The target is a phage portal protein from Burkholderiaceae, possibly a single domain of it. Its site consists mainly of a helix, the loop that follows it and a strand at the C-terminal end of the sequence. The binder is an antibody Fv with a heavy chain (HC) and a light chain (LC).

Target sequence: MTAFAYIDIADVPTHLRETSAQRIDSLTGATLIAFEGCPLIGQSEPEKPQQIEFPFPRLQAIRWQLVEWLSYYGINFTVVF

Starting design: VH: QVQLVQSGAEVKKPGSSVKVSCKASGGYFNLGRFSWVRQAPGQGLEWMGWILLYYGTTNYAQKFQGRVIITADESSNTAYMELNSLKSEDTAVYYCAKWVWEPLYDGGKIRFTLSIIWGQGTMVTVSS VL: DIVLTQTPLSLPVSLGDQASISCRSSQSLVPSNLNIYFHWYLQKPGQSPKLLIYKTSNRASGVPDRFSGSGSGTDFTLKISRVEAEDLGVYFCSQYNILDGQTFGAGTKLELK

Co-folded model of the target and the binder:
């Protein structure tokens, strides 16, 4: 079972957006986004540029690191299983 | 449902110290920060400080710098607030508050929104 | 430090009245200040405070839609469209700086006249 976490980029503080490293994945066309201090790489599809997707794998320690980063900045999120 | 349960009321003499505990139970993700806020009788709310549980990082209000020590035990999801050199003006109800994630279930999705819950309060009375 | 000034400090009402509580910040809390949030709490007699409104206008879970929050910059408002007995108590505004800490207004006591 593969799970994903989703955030709205509007909920991400501006300084994190401005300092993020971004590139386009040549295979999928998605934008890959590395936020400062975030443990996971997010991605954004061209059709939904406001939505950032993160892996939400079964390994609980990885989930907790992502959720801690979200908590630190007060960013609401949705998990889809 | 996340619950915060605080230790019981205390009566203290001036010059002594008090240590109040706050245990979080239930909920998603044993993470976030614990804040300590006090309320003197008939007065408003006064923030004392917080601890980021995952990193152990503390931040204290200027008024309490040097008198307050906030610690946590990650394994039990419990925070502690110690206030030293007590004076009569420290008589108050001491609250912990915690950021929690509230789930909303919607068609195979779980939306987590950040919320803040408060403990029941701990009355600390400082009298000679 | 950011100072929050609530007005009025006491608001006598009859049940069914509209009520409006103001909170003014000594410094701007504009959205471009990314680490500062504005909240409202209700403390009923003999109880701990409970979150009512977060991030200026979002109702916390279980809060009735008769409560609404608004504002930006230095001026913030909480409105109750029809006061019920369960709404009586002390309302606190608060600013929350994710990095530096938080402050509270002095409180507004909503009470029957």
């Amino acid at each position: 079972m593969t799970a994903f976490a989703y955030i709205d980029i509007a909920d991400v503080p501006t300084h994190l957006r401005e300092t993020s490293a971004q590139r386009i994945d040549s295979l999928t066309g998605a934008t890959l986004i590395a936020f400062e201090g975030c443990p996971l790489i997010g991605q954004s599809e061209p059709e939904k540029p406001q939505q950032i997707e993160f892996p939400f794998p079964r390994l609980q320690a990885i989930r907790w690191q992502l959720v801690e980063w979200l908590s630190y900045y007060g960013i609401n999120f949705t998990v889809v299983f | 449902q996340v619950q915060l349960v605080q230790s019981g009321a205390e009566v203290k003499k001036p010059g002594s110290s008090v240590k109040v505990s706050c245990k979080a139970s239930g909920g998603y993700f044993n993470l976030g920060r614990f804040s300590w806020v006090r309320q003197a009788p008939g007065q408003g709310l006064e923030w004392m400080g917080w601890i980021l549980l995952y990193y152990g990082t503390t931040n204290y209000a200027q008024k309490f710098q040097g008198r307050v020590i906030i610690t946590a035990d990650e394994s039990s999801n419990t925070a502690y607030m110690e206030l030293n050199s007590l004076k009569s003006e420290d008589t108050a109800v001491y609250y912990c508050a915690k950021w929690v994630w509230e789930p909303l279930y919607d068609g195979g999705k779980i939306r987590f929104t950040l919320s803040i819950i408060w403990g029941q309060g701990t009355m600390v009375t400082v009298s000679s | 430090d950011i100072v929050l000034t609530q007005t009025p400090l006491s608001l006598p009402v009859s049940l069914g009245d509209q009520a409006s509580i103001s909170c003014r910040s000594s410094q701007s809390l504009v959205p471009s200040n990314l680490n500062i949030y504005f909240h409202w709490y209700l403390q009923k007699p003999g109880q701990s405070p409970k979150l009512l409104i977060y991030k200026t206008s979002n109702r916390a879970s279980g809060v009735p839609d008769r409560f609404s929050g608004s504002g930006s910059g230095t001026d913030f408002t909480l409105k109750i469209s029809r006061v019920e007995a369960e709404d009586l108590g002390v309302y606190f505004c608060s600013q929350y700086n994710i990095l530096d800490g938080q402050t509270f207004g002095a409180g507004t006591k909503l009470e029957l006249k």

Nothing here has been assayed: all structures and effects on binding are model predictions. Numbering is sequential along each chain and follows no antibody scheme. Binder residues carry HC or LC, and all others belong to the target.

In the starting design, CDR-H3 pairs with the target strand at F77 and V79, CDR-H1 and CDR-H2 meet the helix between W64 and Y72, and the LC sits around Y72 to G74. Each variant is built on, and compared with, the best design so far, called the template.

## HC R111Y

As modelled, HC R111Y is a large loss for binding. The CDR-H3 arginine only grazes target F77 and T78, yet with tyrosine the antibody cannot be placed reliably. Such slight contacts do not explain the result, though the loop may need the charge or flexibility of arginine.

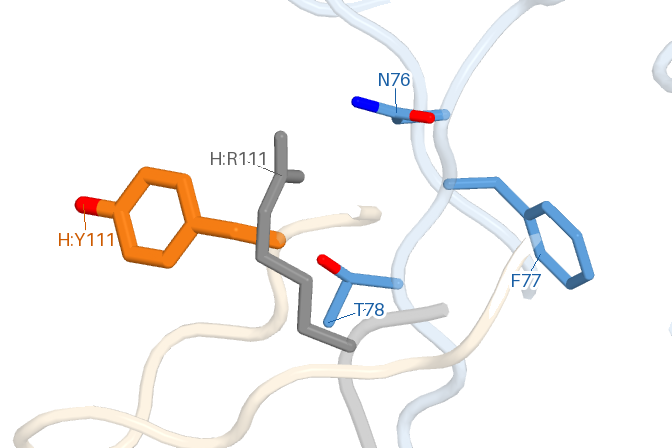
HC R111Y laid onto the template's pose, with the old side chain gray, the new one orange and target N76, F77 and T78 blue. Here and below, any dashes link polar atoms that lie close in one sampled model; the text counts only contacts that most of the models share.

## HC F112I

What HC F112I does to predicted binding is weaken it sharply. The phenylalanine makes a backbone hydrogen bond with target F77 and rests its ring against F77 and V79. The isoleucine variant has no dependable pose. Isoleucine is also hydrophobic, so the trouble may lie in its shape.

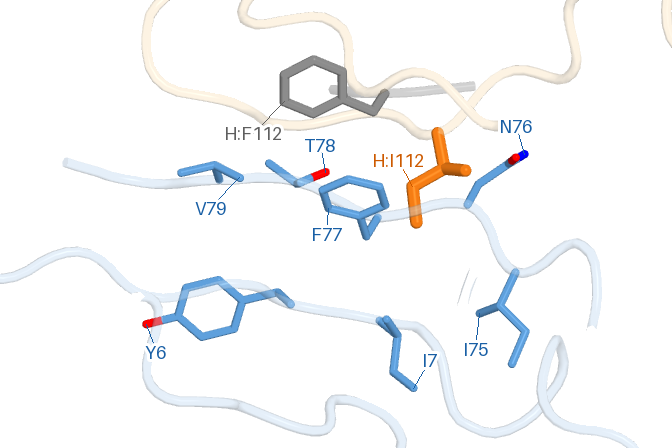
HC F112I laid onto the template's pose, near target Y6, I7 and I75 to V79.

## HC F112V

The HC F112V variant looks like a far worse binder than the template in the prediction. Again, no trustworthy pose replaces the contacts with target F77 and V79. Valine and isoleucine both branch at the beta carbon, which suggests that bulk next to the backbone cannot replace a side chain that reaches outward.

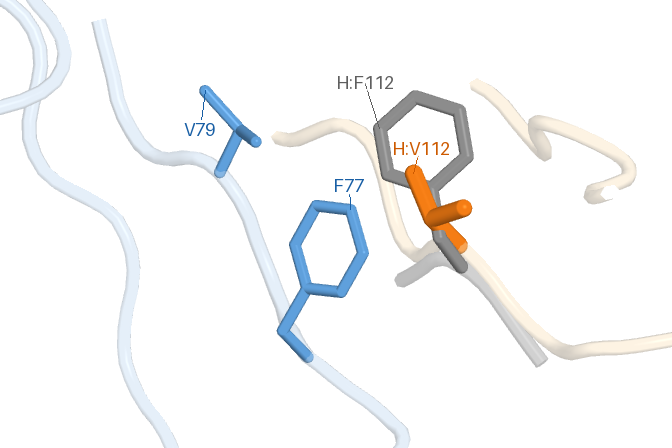
HC F112V beside target F77 and V79.

## HC Y54F

By the model's account, HC Y54F is a non-event for binding. The CDR-H2 tyrosine lies against target E68, and without the hydroxyl the ring also meets W64 and Q65. Meanwhile, LC L99 loses its packing against Y72. The wider helix contact brings no net benefit, and the starting design remains the template.

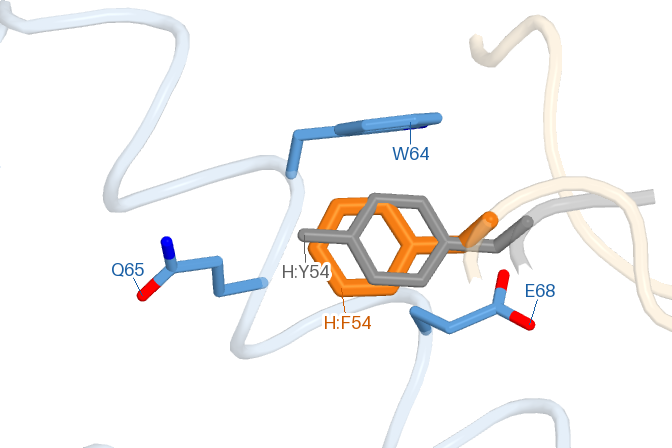
HC Y54F beside target W64, Q65 and E68.

## LC L99P

LC L99P is predicted to strengthen binding. The CDR-L3 leucine rests on target Y72, whereas proline only brushes it, and LC I98 loses contact with Y73. The contacts therefore do not explain the gain. Proline restricts the backbone and may hold the loop in a useful shape. This variant becomes the template.

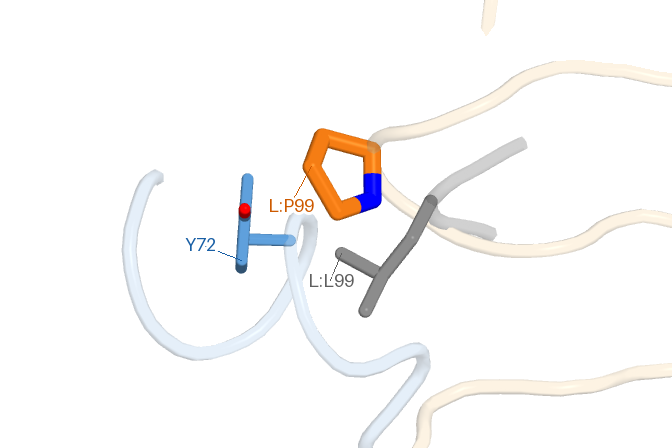
LC L99P beside target Y72.

## HC W101Y + HC L104K + HC G108R + LC I98P

The variant with HC W101Y + HC L104K + HC G108R + LC I98P looks like a better binder than the template, as computed. HC W101 sits where the target helix turns into the strand, against V67, L70, S71, I75, N76 and F77. Tyrosine keeps all but N76 and adds hydrogen bonds to the backbone of L70, S71 and I75. A ring tipped with a hydroxyl plausibly suits a hydrophobic recess lined with backbone polar groups.

HC R108 forms a backbone hydrogen bond with target F81, which glycine only grazed. LC P98 keeps the contact with Y72 and adds Y73, while HC 104 has no lasting contact before or after. HC R111 also picks up N76 and T78. No single mutation can take the credit, and all four pass into the template.

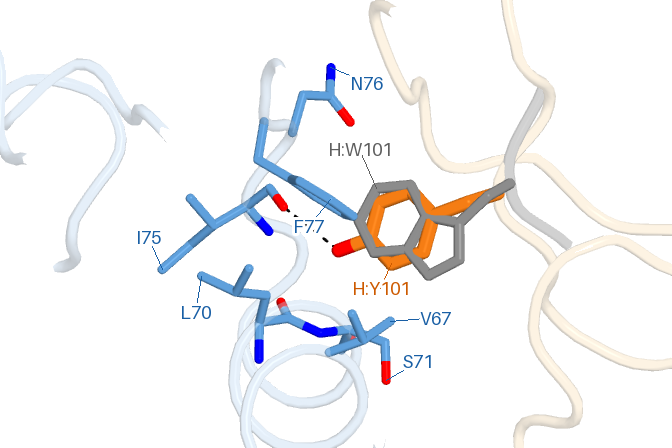
HC W101Y among target V67, L70, S71, I75, N76 and F77.

## HC F112L

In the model, HC F112L makes no real difference to binding. Leucine keeps the backbone bond and packing with target F77 but gives up V79. HC F29 loses V67 and F77, and HC R111 loses N76. Leucine branches farther out than isoleucine or valine, which may be why it can stand in for the ring. The template keeps phenylalanine.

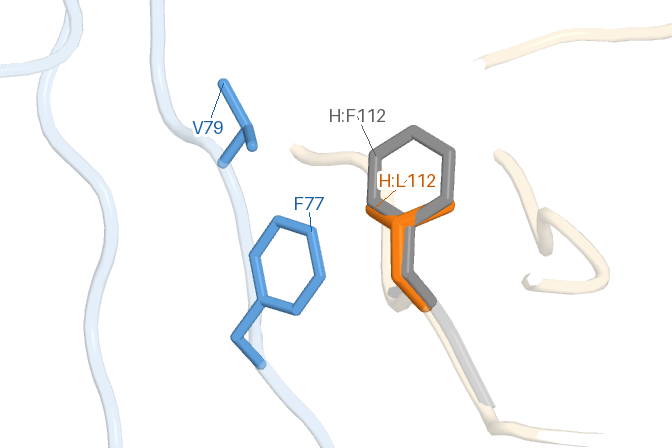
HC F112L beside target F77 and V79.

## HC L31E

What HC L31E does to predicted binding is leave it as is. The CDR-H1 leucine touches target V67 and E68, whereas glutamate lies against W64, perhaps avoiding the like charge of E68. HC Y28 gains W64, and HC F29 loses F56, V67 and F77. The loop seems able to rearrange at little cost. The mutation is not kept.

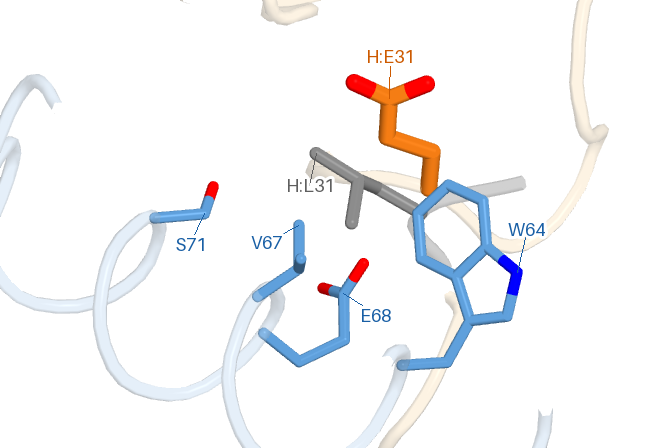
HC L31E near target W64, V67, E68 and S71.

## HC Y54W

The modelled HC Y54W variant looks like neither a better nor a worse binder than the template. Tyrosine here touches only target W64, while the larger indole spans W64, Q65 and E68. HC Y28 and HC L31 also reach W64, but HC F29 comes away from F56, V67 and F77. These shifts may cancel, and the template is unchanged.

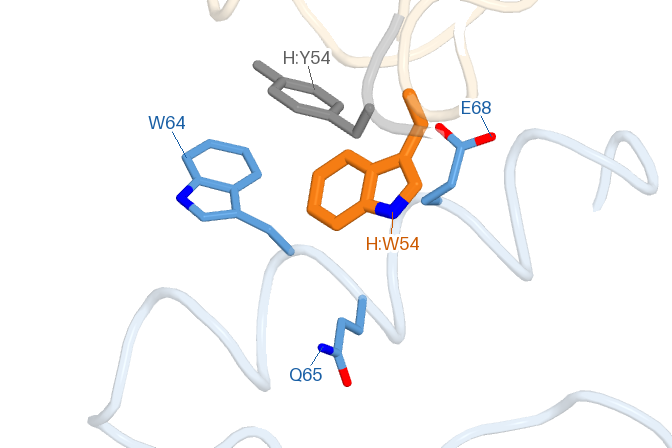
HC Y54W beside target W64, Q65 and E68.

## HC Y54I

HC Y54I comes out as a predicted loss for binding and is dropped. Isoleucine touches target E68 in place of W64. LC Y54 gains a hydrogen bond to N76, and HC F29 loses the same contacts as in the neutral tryptophan variant. The likelier cause is thus the absence of a ring against W64.

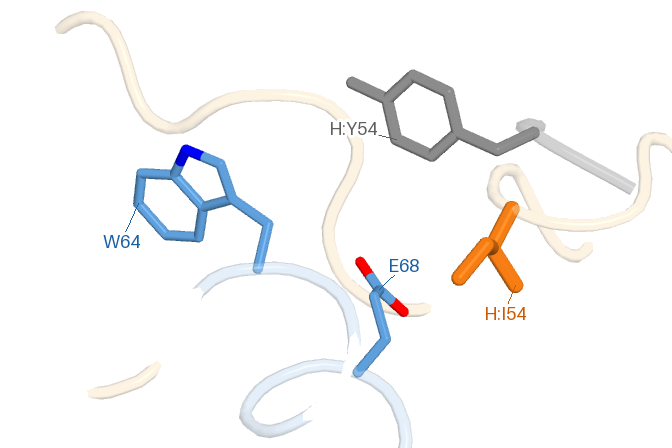
HC Y54I near target W64 and E68.

## HC Y54F + HC Y101K + HC R108M + HC I110V

Together, HC Y54F + HC Y101K + HC R108M + HC I110V are expected to weaken binding greatly, and none is kept. In the template these positions contact target W64, the recess around L70, and the strand end at V79 and F81. The variant yields no reliable pose. A charged lysine in the recess is a reasonable suspect, but its effect is not isolated.

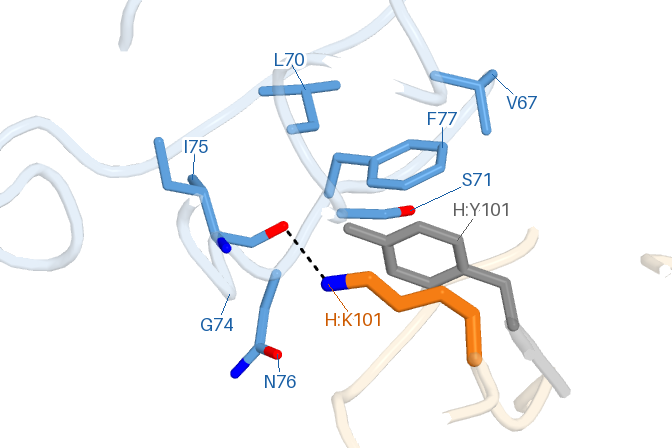
HC Y101K with target V67, L70, S71 and G74 to F77.

## HC L114F

The HC L114F variant looks like a better binder than the template in the model. Both residues lie against target S71 and G74 and hydrogen-bond to N76 through their backbone. HC L31 gains W64, while HC R111 loses its bond to T78 and HC T113 its contact with N76. These changes do not readily explain the gain, though a flat ring may better cover the small serine and glycine. The mutation joins the template.

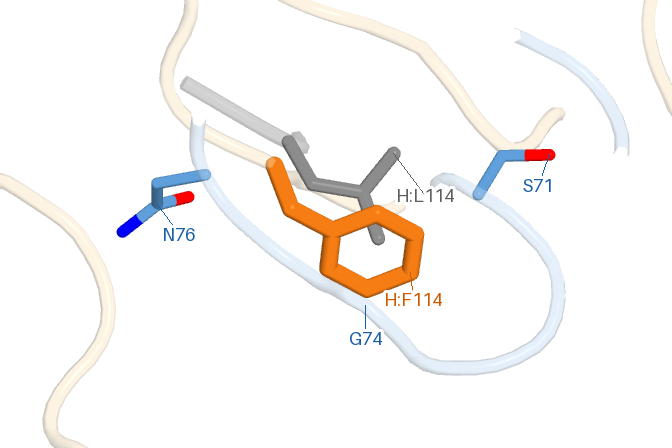
HC L114F beside target S71, G74 and N76.

## HC F112S

On the prediction, HC F112S is a large loss for binding and is discarded. Serine retains the backbone bond and contact with target F77 but loses V79. HC F114 leaves S71, and HC W99 gains Y72. Leucine also lost V79 without penalty, so the cost probably comes from removing hydrophobic bulk beside F77.

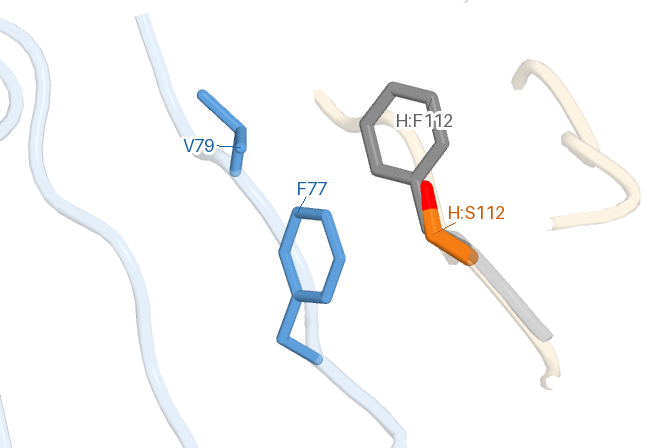
HC F112S beside target F77 and V79.

## HC Y101W + HC R108G + HC F114L + LC P99L

What the reversions HC Y101W + HC R108G + HC F114L + LC P99L do to computed binding is weaken it. Tryptophan fills the recess without tyrosine's hydrogen bonds, and HC L114 lacks the contact with target G74. HC 108 and LC 99 make marginal contact at most. HC T113 regains N76, and LC Y37 replaces LC K55 in bonding to the Y73 backbone. Two of the reversions undo individually favorable mutations, so the loss cannot be pinned on tryptophan. The template stands.

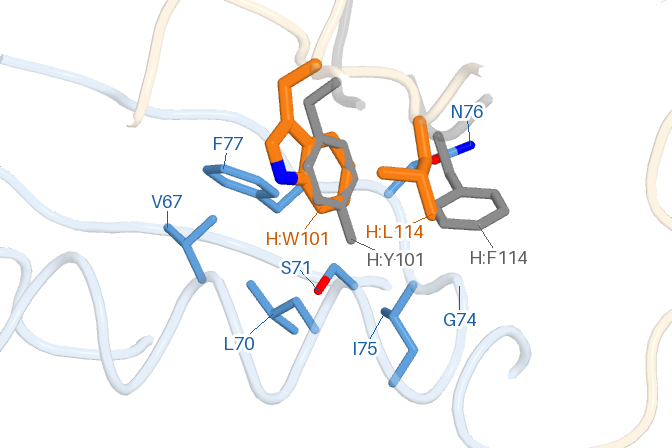
HC Y101W and HC F114L with target V67, L70, S71 and G74 to F77.

## LC N97Q

The LC N97Q variant is predicted to bind about as well as the template and is not adopted. Neither amide side chain holds a steady contact with the target, so an extra methylene probably has little to act on. HC W99 gains contact with Y72, to no evident effect.

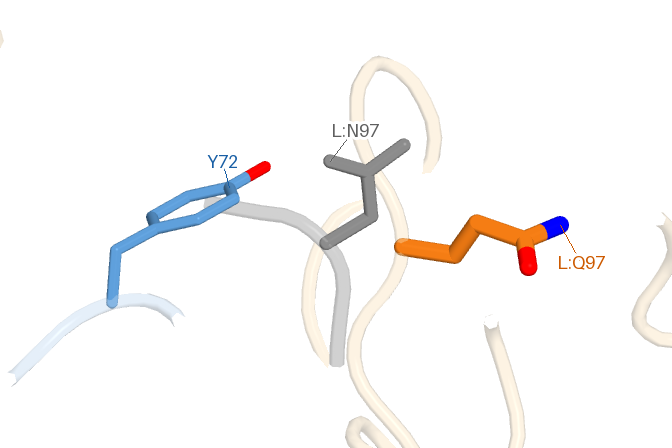
LC N97Q near target Y72.

## HC Y54F on the current template

In this background, HC Y54F is a modelled loss for binding, so tyrosine stays. The contact widens from target W64 to include Q65 and E68, but HC F29 loses F56 and HC F114 loses S71. The same mutation was neutral in the starting design, which suggests that its effect depends on how the other loops sit.

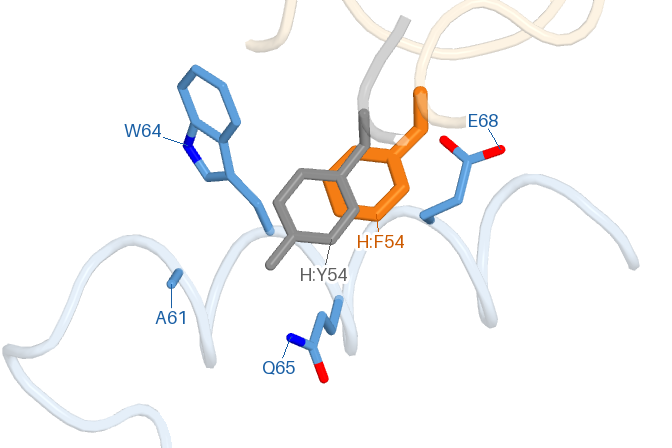
HC Y54F with target A61, W64, Q65 and E68.

## HC L31N + HC R33L + HC Y101W + LC P98I

The predicted effect of HC L31N + HC R33L + HC Y101W + LC P98I is to weaken binding. Asparagine stays against target W64 and adds a bond to its backbone, and LC 98 keeps Y72. However, HC L33 loses arginine's contact with Y72, and tryptophan again forfeits the bonds to L70, S71 and I75. HC F114 also loses S71, while HC R111 regains T78. Any of the losses could contribute, and the set is dropped.

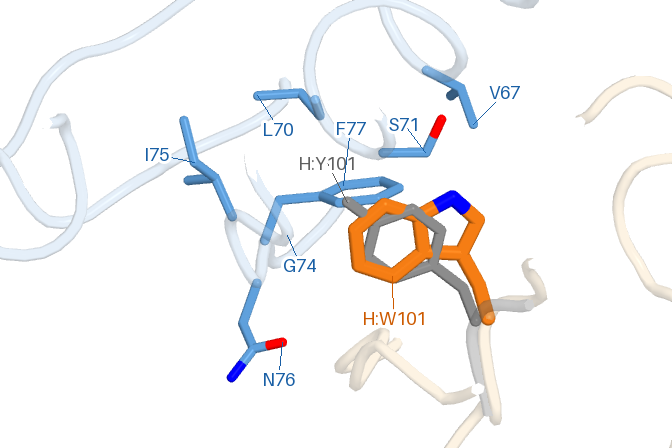
HC Y101W among target V67, L70, S71 and G74 to F77.

## HC Y28F

As computed, the HC Y28F variant looks like neither a better nor a worse binder than the template. Tyrosine only skims target F81, and phenylalanine has no lasting contact, so the hydroxyl appears to matter little at this edge of the interface. The template is unchanged.

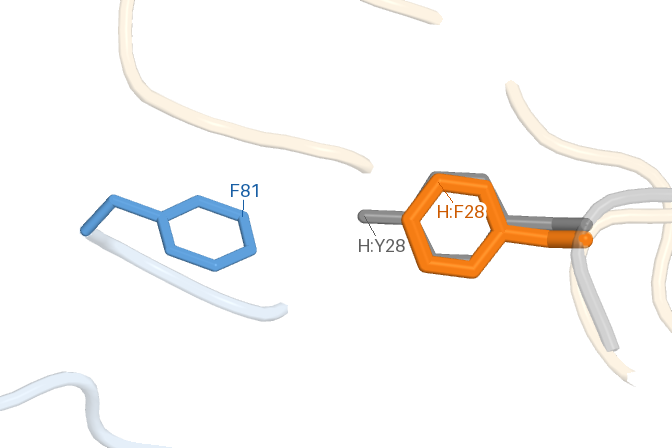
HC Y28F near target F81.

## What the predictions favor

The best design is the template established by HC L114F. It carries HC W101Y + HC L104K + HC G108R + HC L114F + LC I98P + LC L99P, has a confidently modelled interface, and is predicted to bind far better than the starting design.

Final design: VH: QVQLVQSGAEVKKPGSSVKVSCKASGGYFNLGRFSWVRQAPGQGLEWMGWILLYYGTTNYAQKFQGRVIITADESSNTAYMELNSLKSEDTAVYYCAKWVYEPKYDGRKIRFTFSIIWGQGTMVTVSS VL: DIVLTQTPLSLPVSLGDQASISCRSSQSLVPSNLNIYFHWYLQKPGQSPKLLIYKTSNRASGVPDRFSGSGSGTDFTLKISRVEAEDLGVYFCSQYNPPDGQTFGAGTKLELK

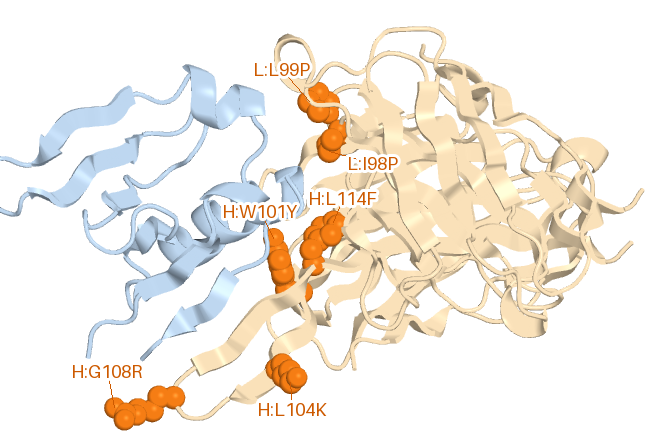
The whole final complex, with the target pale blue, the binder pale orange and the side chains that differ from the start as orange spheres.

The predictions favor a CDR-H3 that pairs with the target strand, HC I110 with V79 and HC F112 with F77. HC 112 needs a sizeable hydrophobic side chain without beta branching, such as phenylalanine or leucine. At HC 114, phenylalanine is preferred to leucine over S71 and G74. Tyrosine at HC 101 both fills the recess and bonds to its backbone, although this position is only ever changed alongside others.

Along the helix, the predictions favor an aromatic residue at HC 54 against W64, with tyrosine the safest choice and tryptophan tolerated. Near Y72 they favor proline at LC 99, probably for loop shape. HC 28, HC 31 and LC 97 each tolerate the one substitution tried alone.

The changes to avoid are isoleucine, valine or serine at HC 112, tyrosine in place of HC R111, isoleucine at HC 54 (and phenylalanine there in the final background) and, less certainly, lysine at HC 101.